# Substitutions in a minibinder against a viral glucosamine-phosphate N-acetyltransferase

The target was glucosamine-phosphate N-acetyltransferase from Klosneuvirinae: MSVYTVSELQKSDYYHGFLQLLEQLTTVCANEITYQAFSDQFDKFKSKVFVVKENGQVIGTAALLVEEKFIHKLASVGHIEDVVVSQEYRDKGIGKLLINHCVEYAKNNGCYKVILNCAEKNIEFYKKCGFTNKNVEMSIYLH

The starting design was a 79-residue minibinder: MTLEELKKELKKVKIKYEINPKRLEFLAPAIEQLEKEGADPELIDELKKNYENVKKKIRRLAKEIETLEAQVAAAEAAQ

Modelled complex:
């Protein structure tokens, strides 16, 4: 029986396949990112990045940004981004584990809600994690 | 297993076989660079162990693909 635990991203996870995992989600060009470039970005990062590892490899990740606000009596909003579970480890509950961790972290850090955007195919997954469908994402690409 | 179940399993194993070589492509030059820099020997040893484990996994997956392909061929011939 496999027991998965969530931890925070470390700089050494550059060597544990973190950027390569993100390539399963979108464009990263991981082979062009040096350790120093990764380390510099890590030091600037405002989000918490959570990972699940097995046998020295990052197999799942999710990012959580806590956005401070003046509204709602100075409460915060949690934003979940960049959720990916390795294709190799699907259907093992890792996605739900990561999302639940993000929600719990947000609760403990002054958030009155947690929001995210997802593709239609993932709506049922997030409903099982306790989310409800509220709004649509609007975007403008600046390139 | 039915033919359809065999094909589904074969597809799943092929995905695993495609993912794991990319890790070797990253690790080999990373280990070499860390050795040149005289980096933390514990990190280097961990990464070398990871490299060997990924190689073993790729060999197992290749054998599993070979076996599943034979089973699919046999099931198709029996139609």

The site comprised a helical patch around target Tyr14, Tyr15, His16 and Gln20, a loop and strand from Asn55 to Gln57, and a loop bearing Gln87, Glu88 and Tyr89. The binder's two helices gathered hydrophobic side chains around target Tyr15 and offered polar ones to target Glu88.

All structures and outcomes were computed, not measured, with each effect judged by comparing predicted interfaces. Every mutant was made from the best design so far, called the template.

## 1. N53I

Binder Asn53, on helix 2, had no steady contact with the target. Isoleucine there was predicted to stabilize the complex, and the mutant became the template. Ile53 lay against target Asn55, probably adding buried surface where the asparagine had offered little.

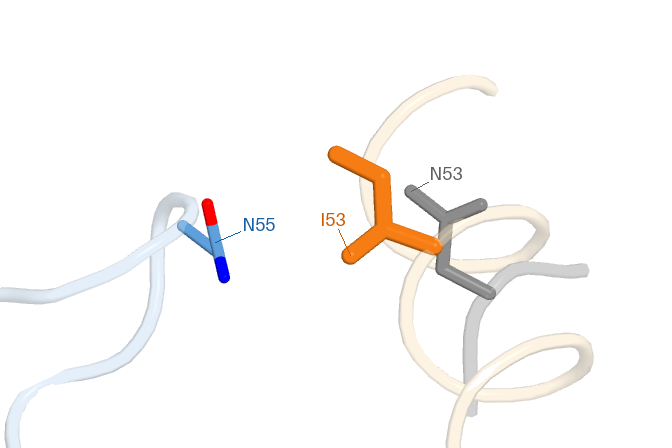
N53I beside target Asn55, with the old side chain gray, the new one orange and the target blue. Only one of the repeated predictions is pictured each time, with dashes for its possible hydrogen bonds; a bond that most other predictions lack is treated as absent in the text.

## 2. K16R and I53N

Binder Lys16, on helix 1, rested on target Glu88, while Ile53, here returned to asparagine, touched target Asn55. The modelled interaction got far weaker. Arg16 still met target Glu88, but the Asn55 contact vanished, as did others, including binder Phe26 against target Tyr15. The reversion presumably explained part of the loss, though the arginine's share was not isolated.

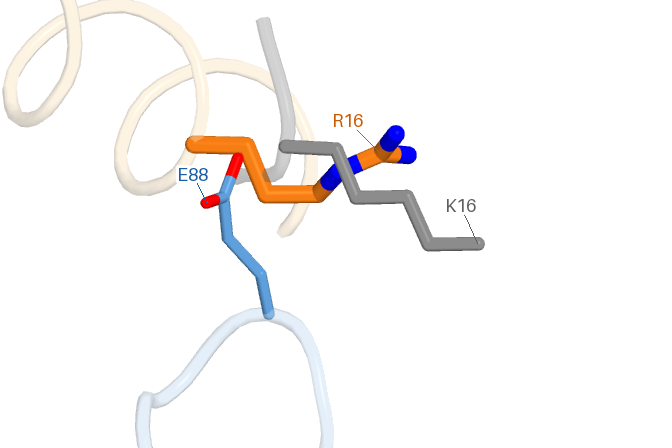
K16R beside target Glu88.

## 3. F26N

The ring of binder Phe26, on helix 1, spanned target Tyr14, Tyr15 and Gln20. Replacing it with asparagine was predicted to destabilize the complex. Of those partners only Gln20 remained, suggesting that a small polar side chain could not cover the two tyrosines.

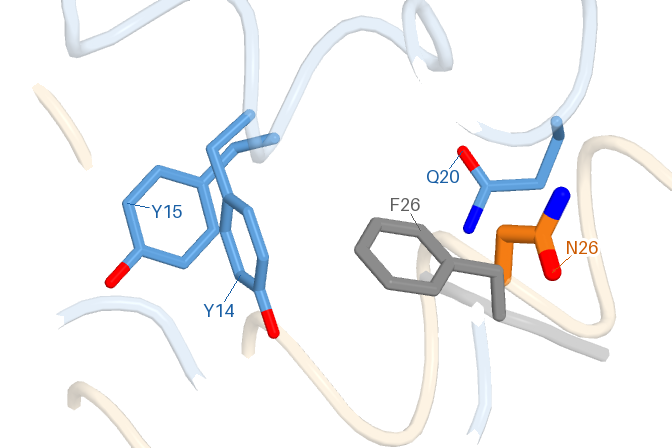
F26N with target Tyr14, Tyr15 and Gln20.

## 4. L47W

Binder Leu47 met target Tyr15 from helix 2. With tryptophan in its place, the modelled interaction became much weaker. The binder could no longer be placed reliably, so its new contacts were unknown. The indole may have been too bulky for the cluster around that tyrosine.

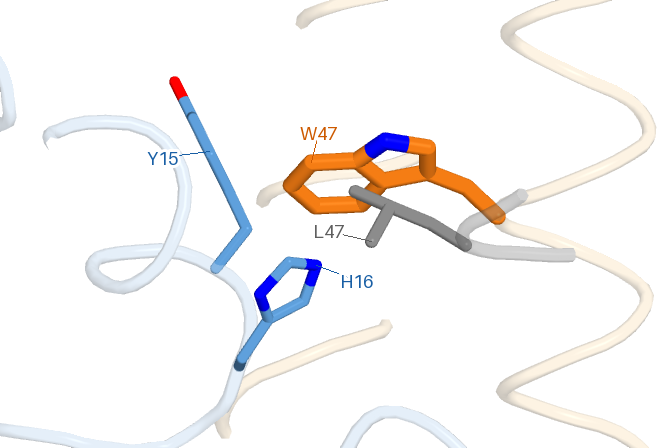
L47W laid onto the earlier design's pose, with target Tyr15 and His16.

## 5. F26V

Valine replaced binder Phe26 opposite target Tyr14, Tyr15 and Gln20. This weakened the modelled interaction. Like asparagine, valine reached only target Gln20, so hydrophobic character alone apparently could not make up for the missing ring.

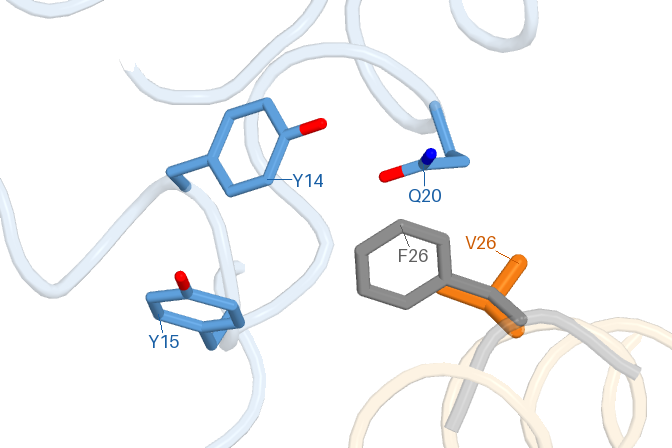
F26V with target Tyr14, Tyr15 and Gln20.

## 6. L34A and K57G

Binder Leu34, on helix 1, touched target Tyr15, while binder Lys57, on helix 2, formed a salt bridge with target Glu88 and a hydrogen bond to Tyr89. Truncating both was predicted to destabilize the complex severely, and no dependable binding mode emerged. Lost packing, lost charge pairing and glycine's poor helix propensity could each have contributed.

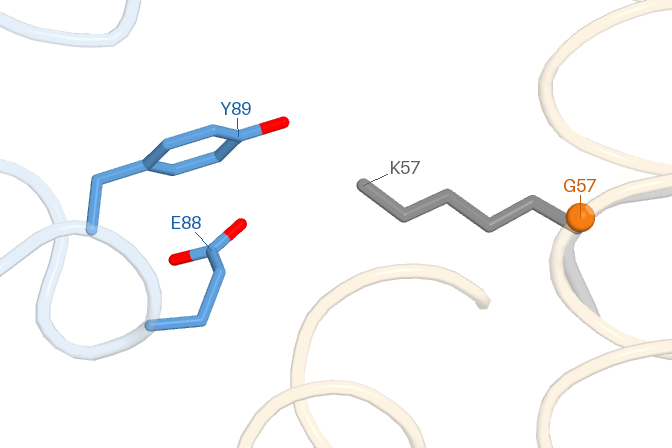
K57G with target Glu88 and Tyr89.

## 7. F26M and L27F

Binder Phe26 covered target Tyr14, Tyr15 and Gln20, whereas its neighbour Leu27 only grazed target Tyr15 and Gln57. The double mutant gave a far weaker modelled interaction, with a placement too uncertain to read contacts from. Removing one ring may have cost packing, and adding another next door may have caused crowding.

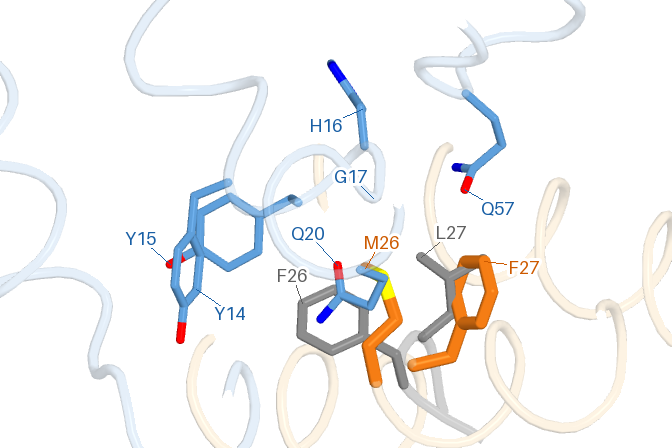
F26M and L27F with target Tyr14 through Gly17, Gln20 and Gln57.

## 8. L27F and L47F

Two binder leucines became phenylalanine: Leu27, which brushed target Tyr15 and Gln57, and Leu47, which sat against that same tyrosine. A large destabilization was predicted. The binder's position was again unresolved, perhaps because two extra rings overfilled the space around target Tyr15.

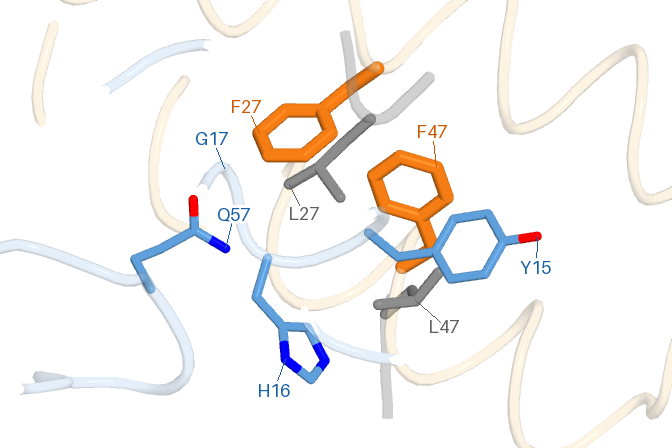
L47F and L27F with target Tyr15, His16, Gly17 and Gln57.

## 9. R23F and L61Y

In the template, binder Arg23 on helix 1 lay against target Gln57 and formed a salt bridge with target Glu88. Binder Leu61, on helix 2, had no steady partner. Together the substitutions strengthened the modelled interaction, and both were carried forward.

Phe23 settled against target His16, Gly17 and Gln57, while Tyr61 leaned on target Glu88 and hydrogen-bonded to it. Binder Lys57 also gained a hydrogen bond to target Gln57. Plausibly the phenyl ring broadened the packing while the tyrosine took over from arginine at the carboxylate, but neither could be credited alone.

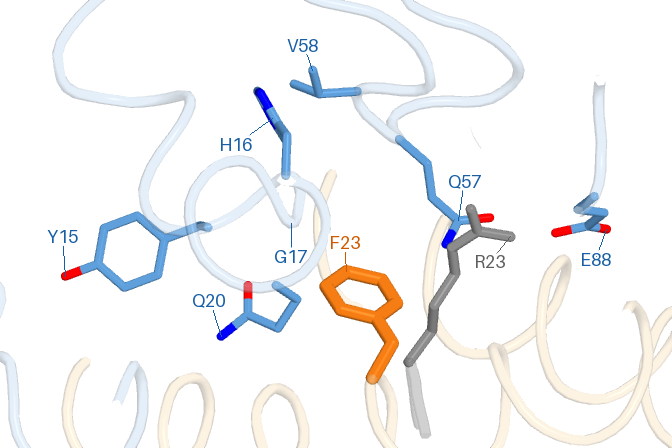
R23F among target Tyr15, His16, Gly17, Gln20, Gln57, Val58 and Glu88.

## 10. P21V

Binder Pro21 sat in helix 1 without any persistent target contact. Valine was predicted to stabilize the complex and joined the template. It made no steady contact either, but binder Lys22 gained a salt bridge with target Glu23, while binder Ile19 lost its contact with target Glu88. The benefit was probably indirect, since replacing proline restores a backbone amide hydrogen and may have let the helix adjust.

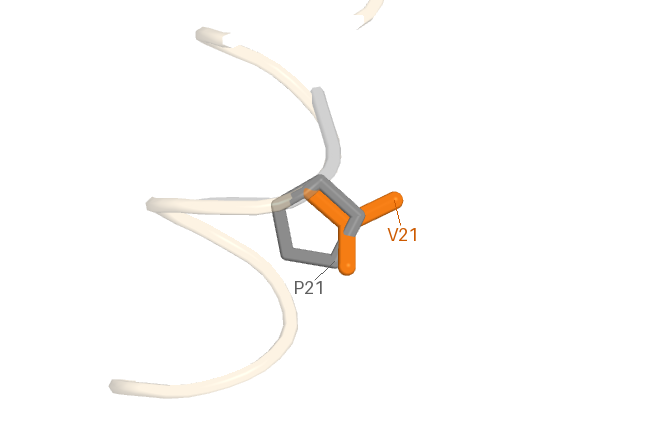
P21V, with no target residue near enough to be drawn.

## 11. F26Q

Binder Phe26, still against target Tyr14, Tyr15 and Gln20, was changed to glutamine. The modelled interaction got weaker. Although longer than asparagine, glutamine also kept only target Gln20, which again pointed to the value of an aromatic face beside the tyrosines.

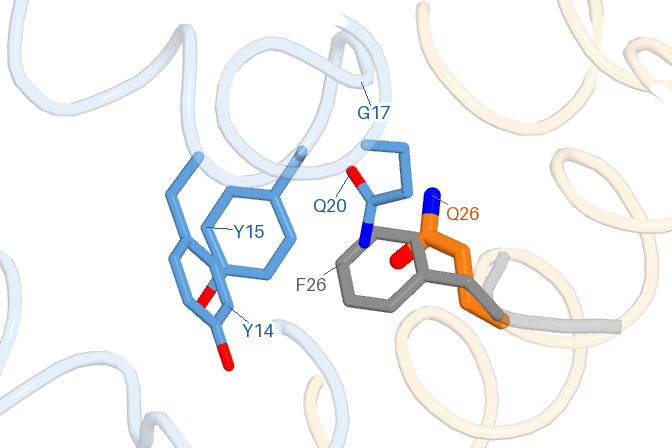
F26Q with target Tyr14, Tyr15, Gly17 and Gln20.

## 12. E46T and N50H

On binder helix 2, Glu46 hydrogen-bonded to target His16 and Asn50 touched target Gly56. This pair of substitutions was predicted to destabilize the complex. His50 kept the glycine contact and added a hydrogen bond to the backbone of target Asn55, but Thr46 scarcely reached the target histidine, and binder Lys57 lost its bond to target Gln57. The losses seemingly outweighed the gains, though the substitutions were not tested separately.

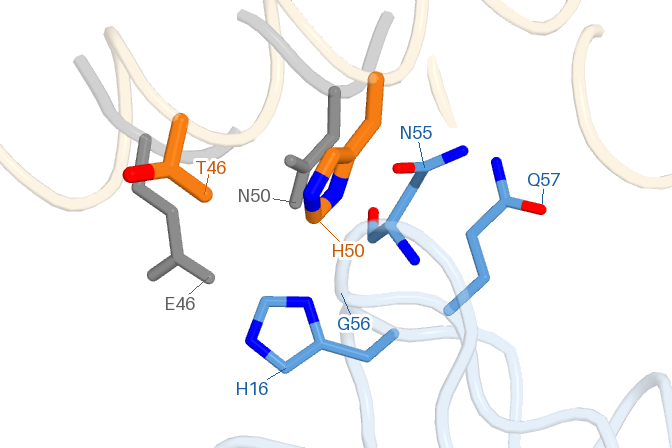
N50H and E46T with target His16, Asn55, Gly56 and Gln57.

## 13. L47F

Phenylalanine now replaced binder Leu47, against target Tyr15, as the sole substitution. The result was a weaker modelled interaction. Phe47 touched both target Tyr15 and His16, but binder Leu43 lost its hold on the tyrosine. The larger side chain appeared to gain contact at a neighbour's expense.

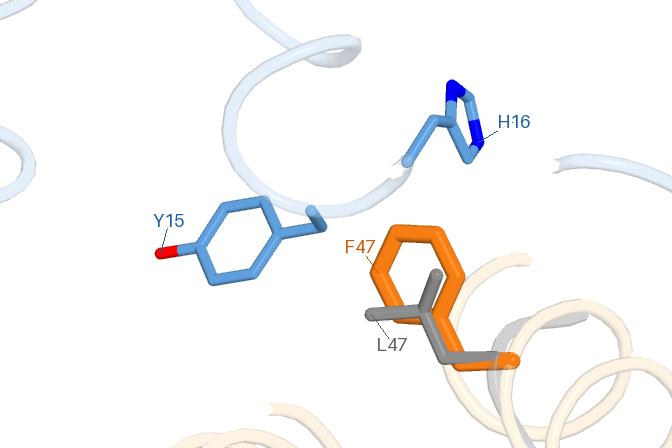
L47F with target Tyr15 and His16.

## 14. K12Q and V54I

Binder Lys12, on helix 1, had no regular partner on the target, and Val54, on helix 2, just skimmed target Gln57. Predicted stability was essentially unchanged, so the template stayed. Neither new residue made a steady contact, consistent with both positions being peripheral.

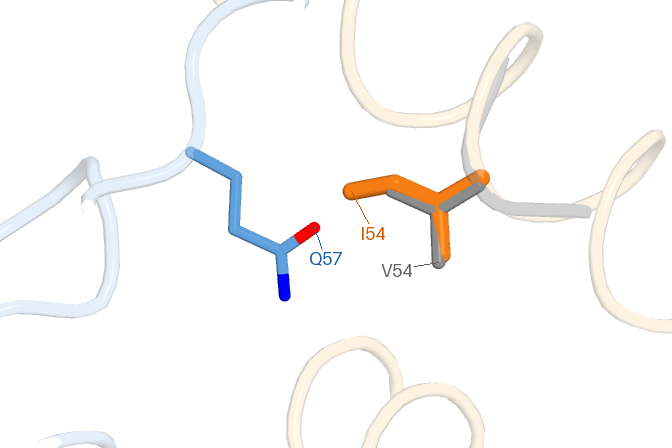
V54I near target Gln57.

## 15. F23Y

This substitution added a hydroxyl to binder Phe23, which lay on target His16, Gly17 and Gln57. The modelled interaction remained about as strong, and phenylalanine was retained. Tyr23 preserved the packing and hydrogen-bonded to the backbone of target Tyr15. That bond may only have repaid the cost of stripping water from the hydroxyl.

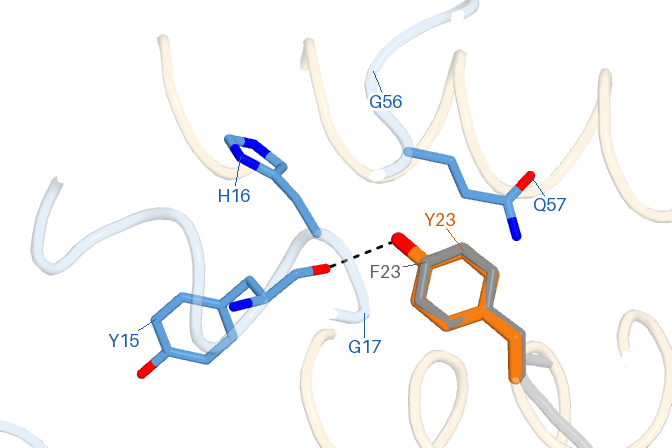
F23Y with target Tyr15, His16, Gly17, Gly56 and Gln57.

## 16. L47V

Binder Leu47, beside target Tyr15, was shortened to valine. The change was predicted to destabilize the complex. Val47 still touched the tyrosine, but binder Phe26 no longer did, and new contacts elsewhere with target Gln20 and Gly56 evidently did not compensate. With larger and smaller replacements both faring worse, leucine seemed to fit the cluster closely.

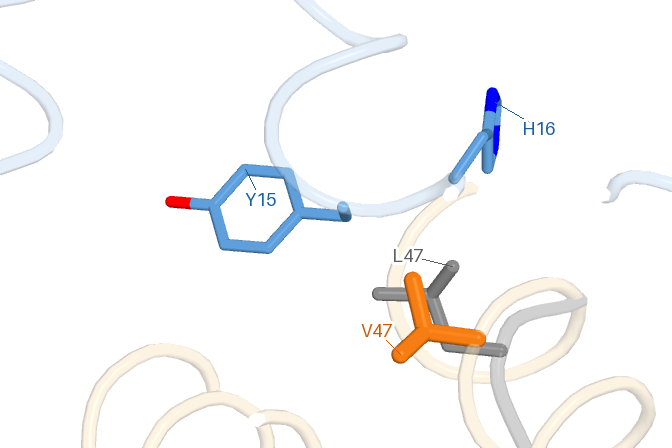
L47V with target Tyr15 and His16.

## 17. F26Q and I53L

Binder Phe26 contacted target Tyr14, Tyr15 and Gln20, and binder Ile53 contacted target Asn55. Changing both weakened the modelled interaction. Leu53 kept its partner, but Gln26 lost both tyrosines, and amid other shifts the salt bridge from binder Lys22 to target Glu23 disappeared. F26Q had been unfavorable alone and could account for the result, leaving the leucine's effect unclear.

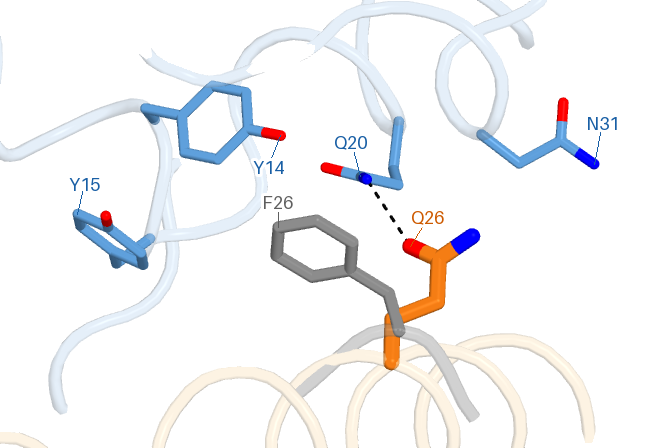
F26Q with target Tyr14, Tyr15, Gln20 and Asn31.

## 18. N20T

Binder Asn20, on helix 1, hydrogen-bonded to target Glu88. Threonine there was predicted to destabilize the complex. It made only glancing contact with the glutamate, probably because its hydroxyl could not reach as far as the amide had.

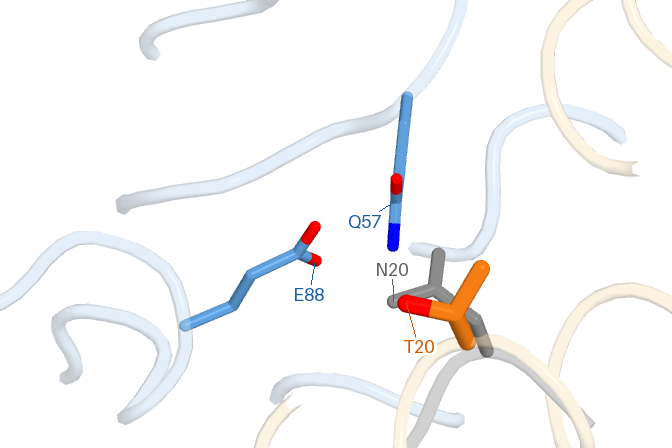
N20T with target Gln57 and Glu88.

## The final design and what the target wanted

The best design carried P21V, R23F, N53I and L61Y: MTLEELKKELKKVKIKYEINVKFLEFLAPAIEQLEKEGADPELIDELKKNYEIVKKKIRRYAKEIETLEAQVAAAEAAQ

Its interface was predicted with confidence, and its modelled interaction was far stronger than that of the starting design.

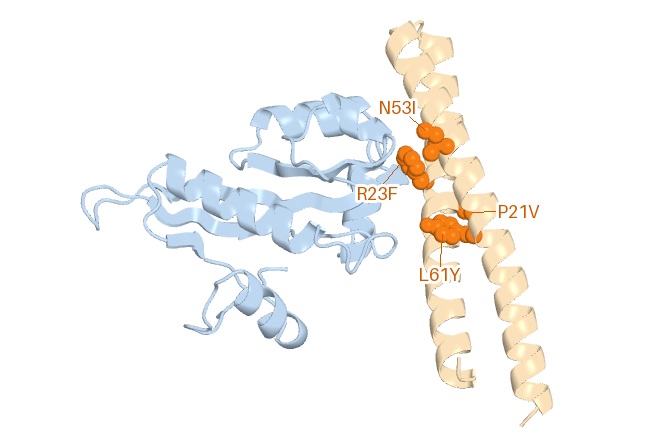
The final complex, with the target pale blue, the binder pale orange and side chains that differ from the start as orange spheres.

The predictions favored a closely fitted hydrophobic cluster around target Tyr15, built from binder Phe26, Ala30, Leu34, Leu43 and Leu47. Position 26 did best with an aromatic ring reaching both target tyrosines, and position 47 with leucine. Nearby, either phenylalanine or tyrosine at binder position 23 covered target His16, Gly17 and Gln57, while binder Glu46 hydrogen-bonded to the histidine.

Around target Glu88, the favored binder residues were hydrogen-bond donors and a positive charge: Asn20, Tyr61 and Lys57, of which only Asn20 was tested alone. The predictions also preferred hydrophobic isoleucine at binder position 53, against target Asn55, and valine over proline at binder position 21. They argued against small or polar residues at binder position 26, resizing Leu47 and shortening Asn20. On the evidence of paired substitutions only, they also discouraged a ring at binder position 27, truncating Leu34 with Lys57, and combining E46T with N50H.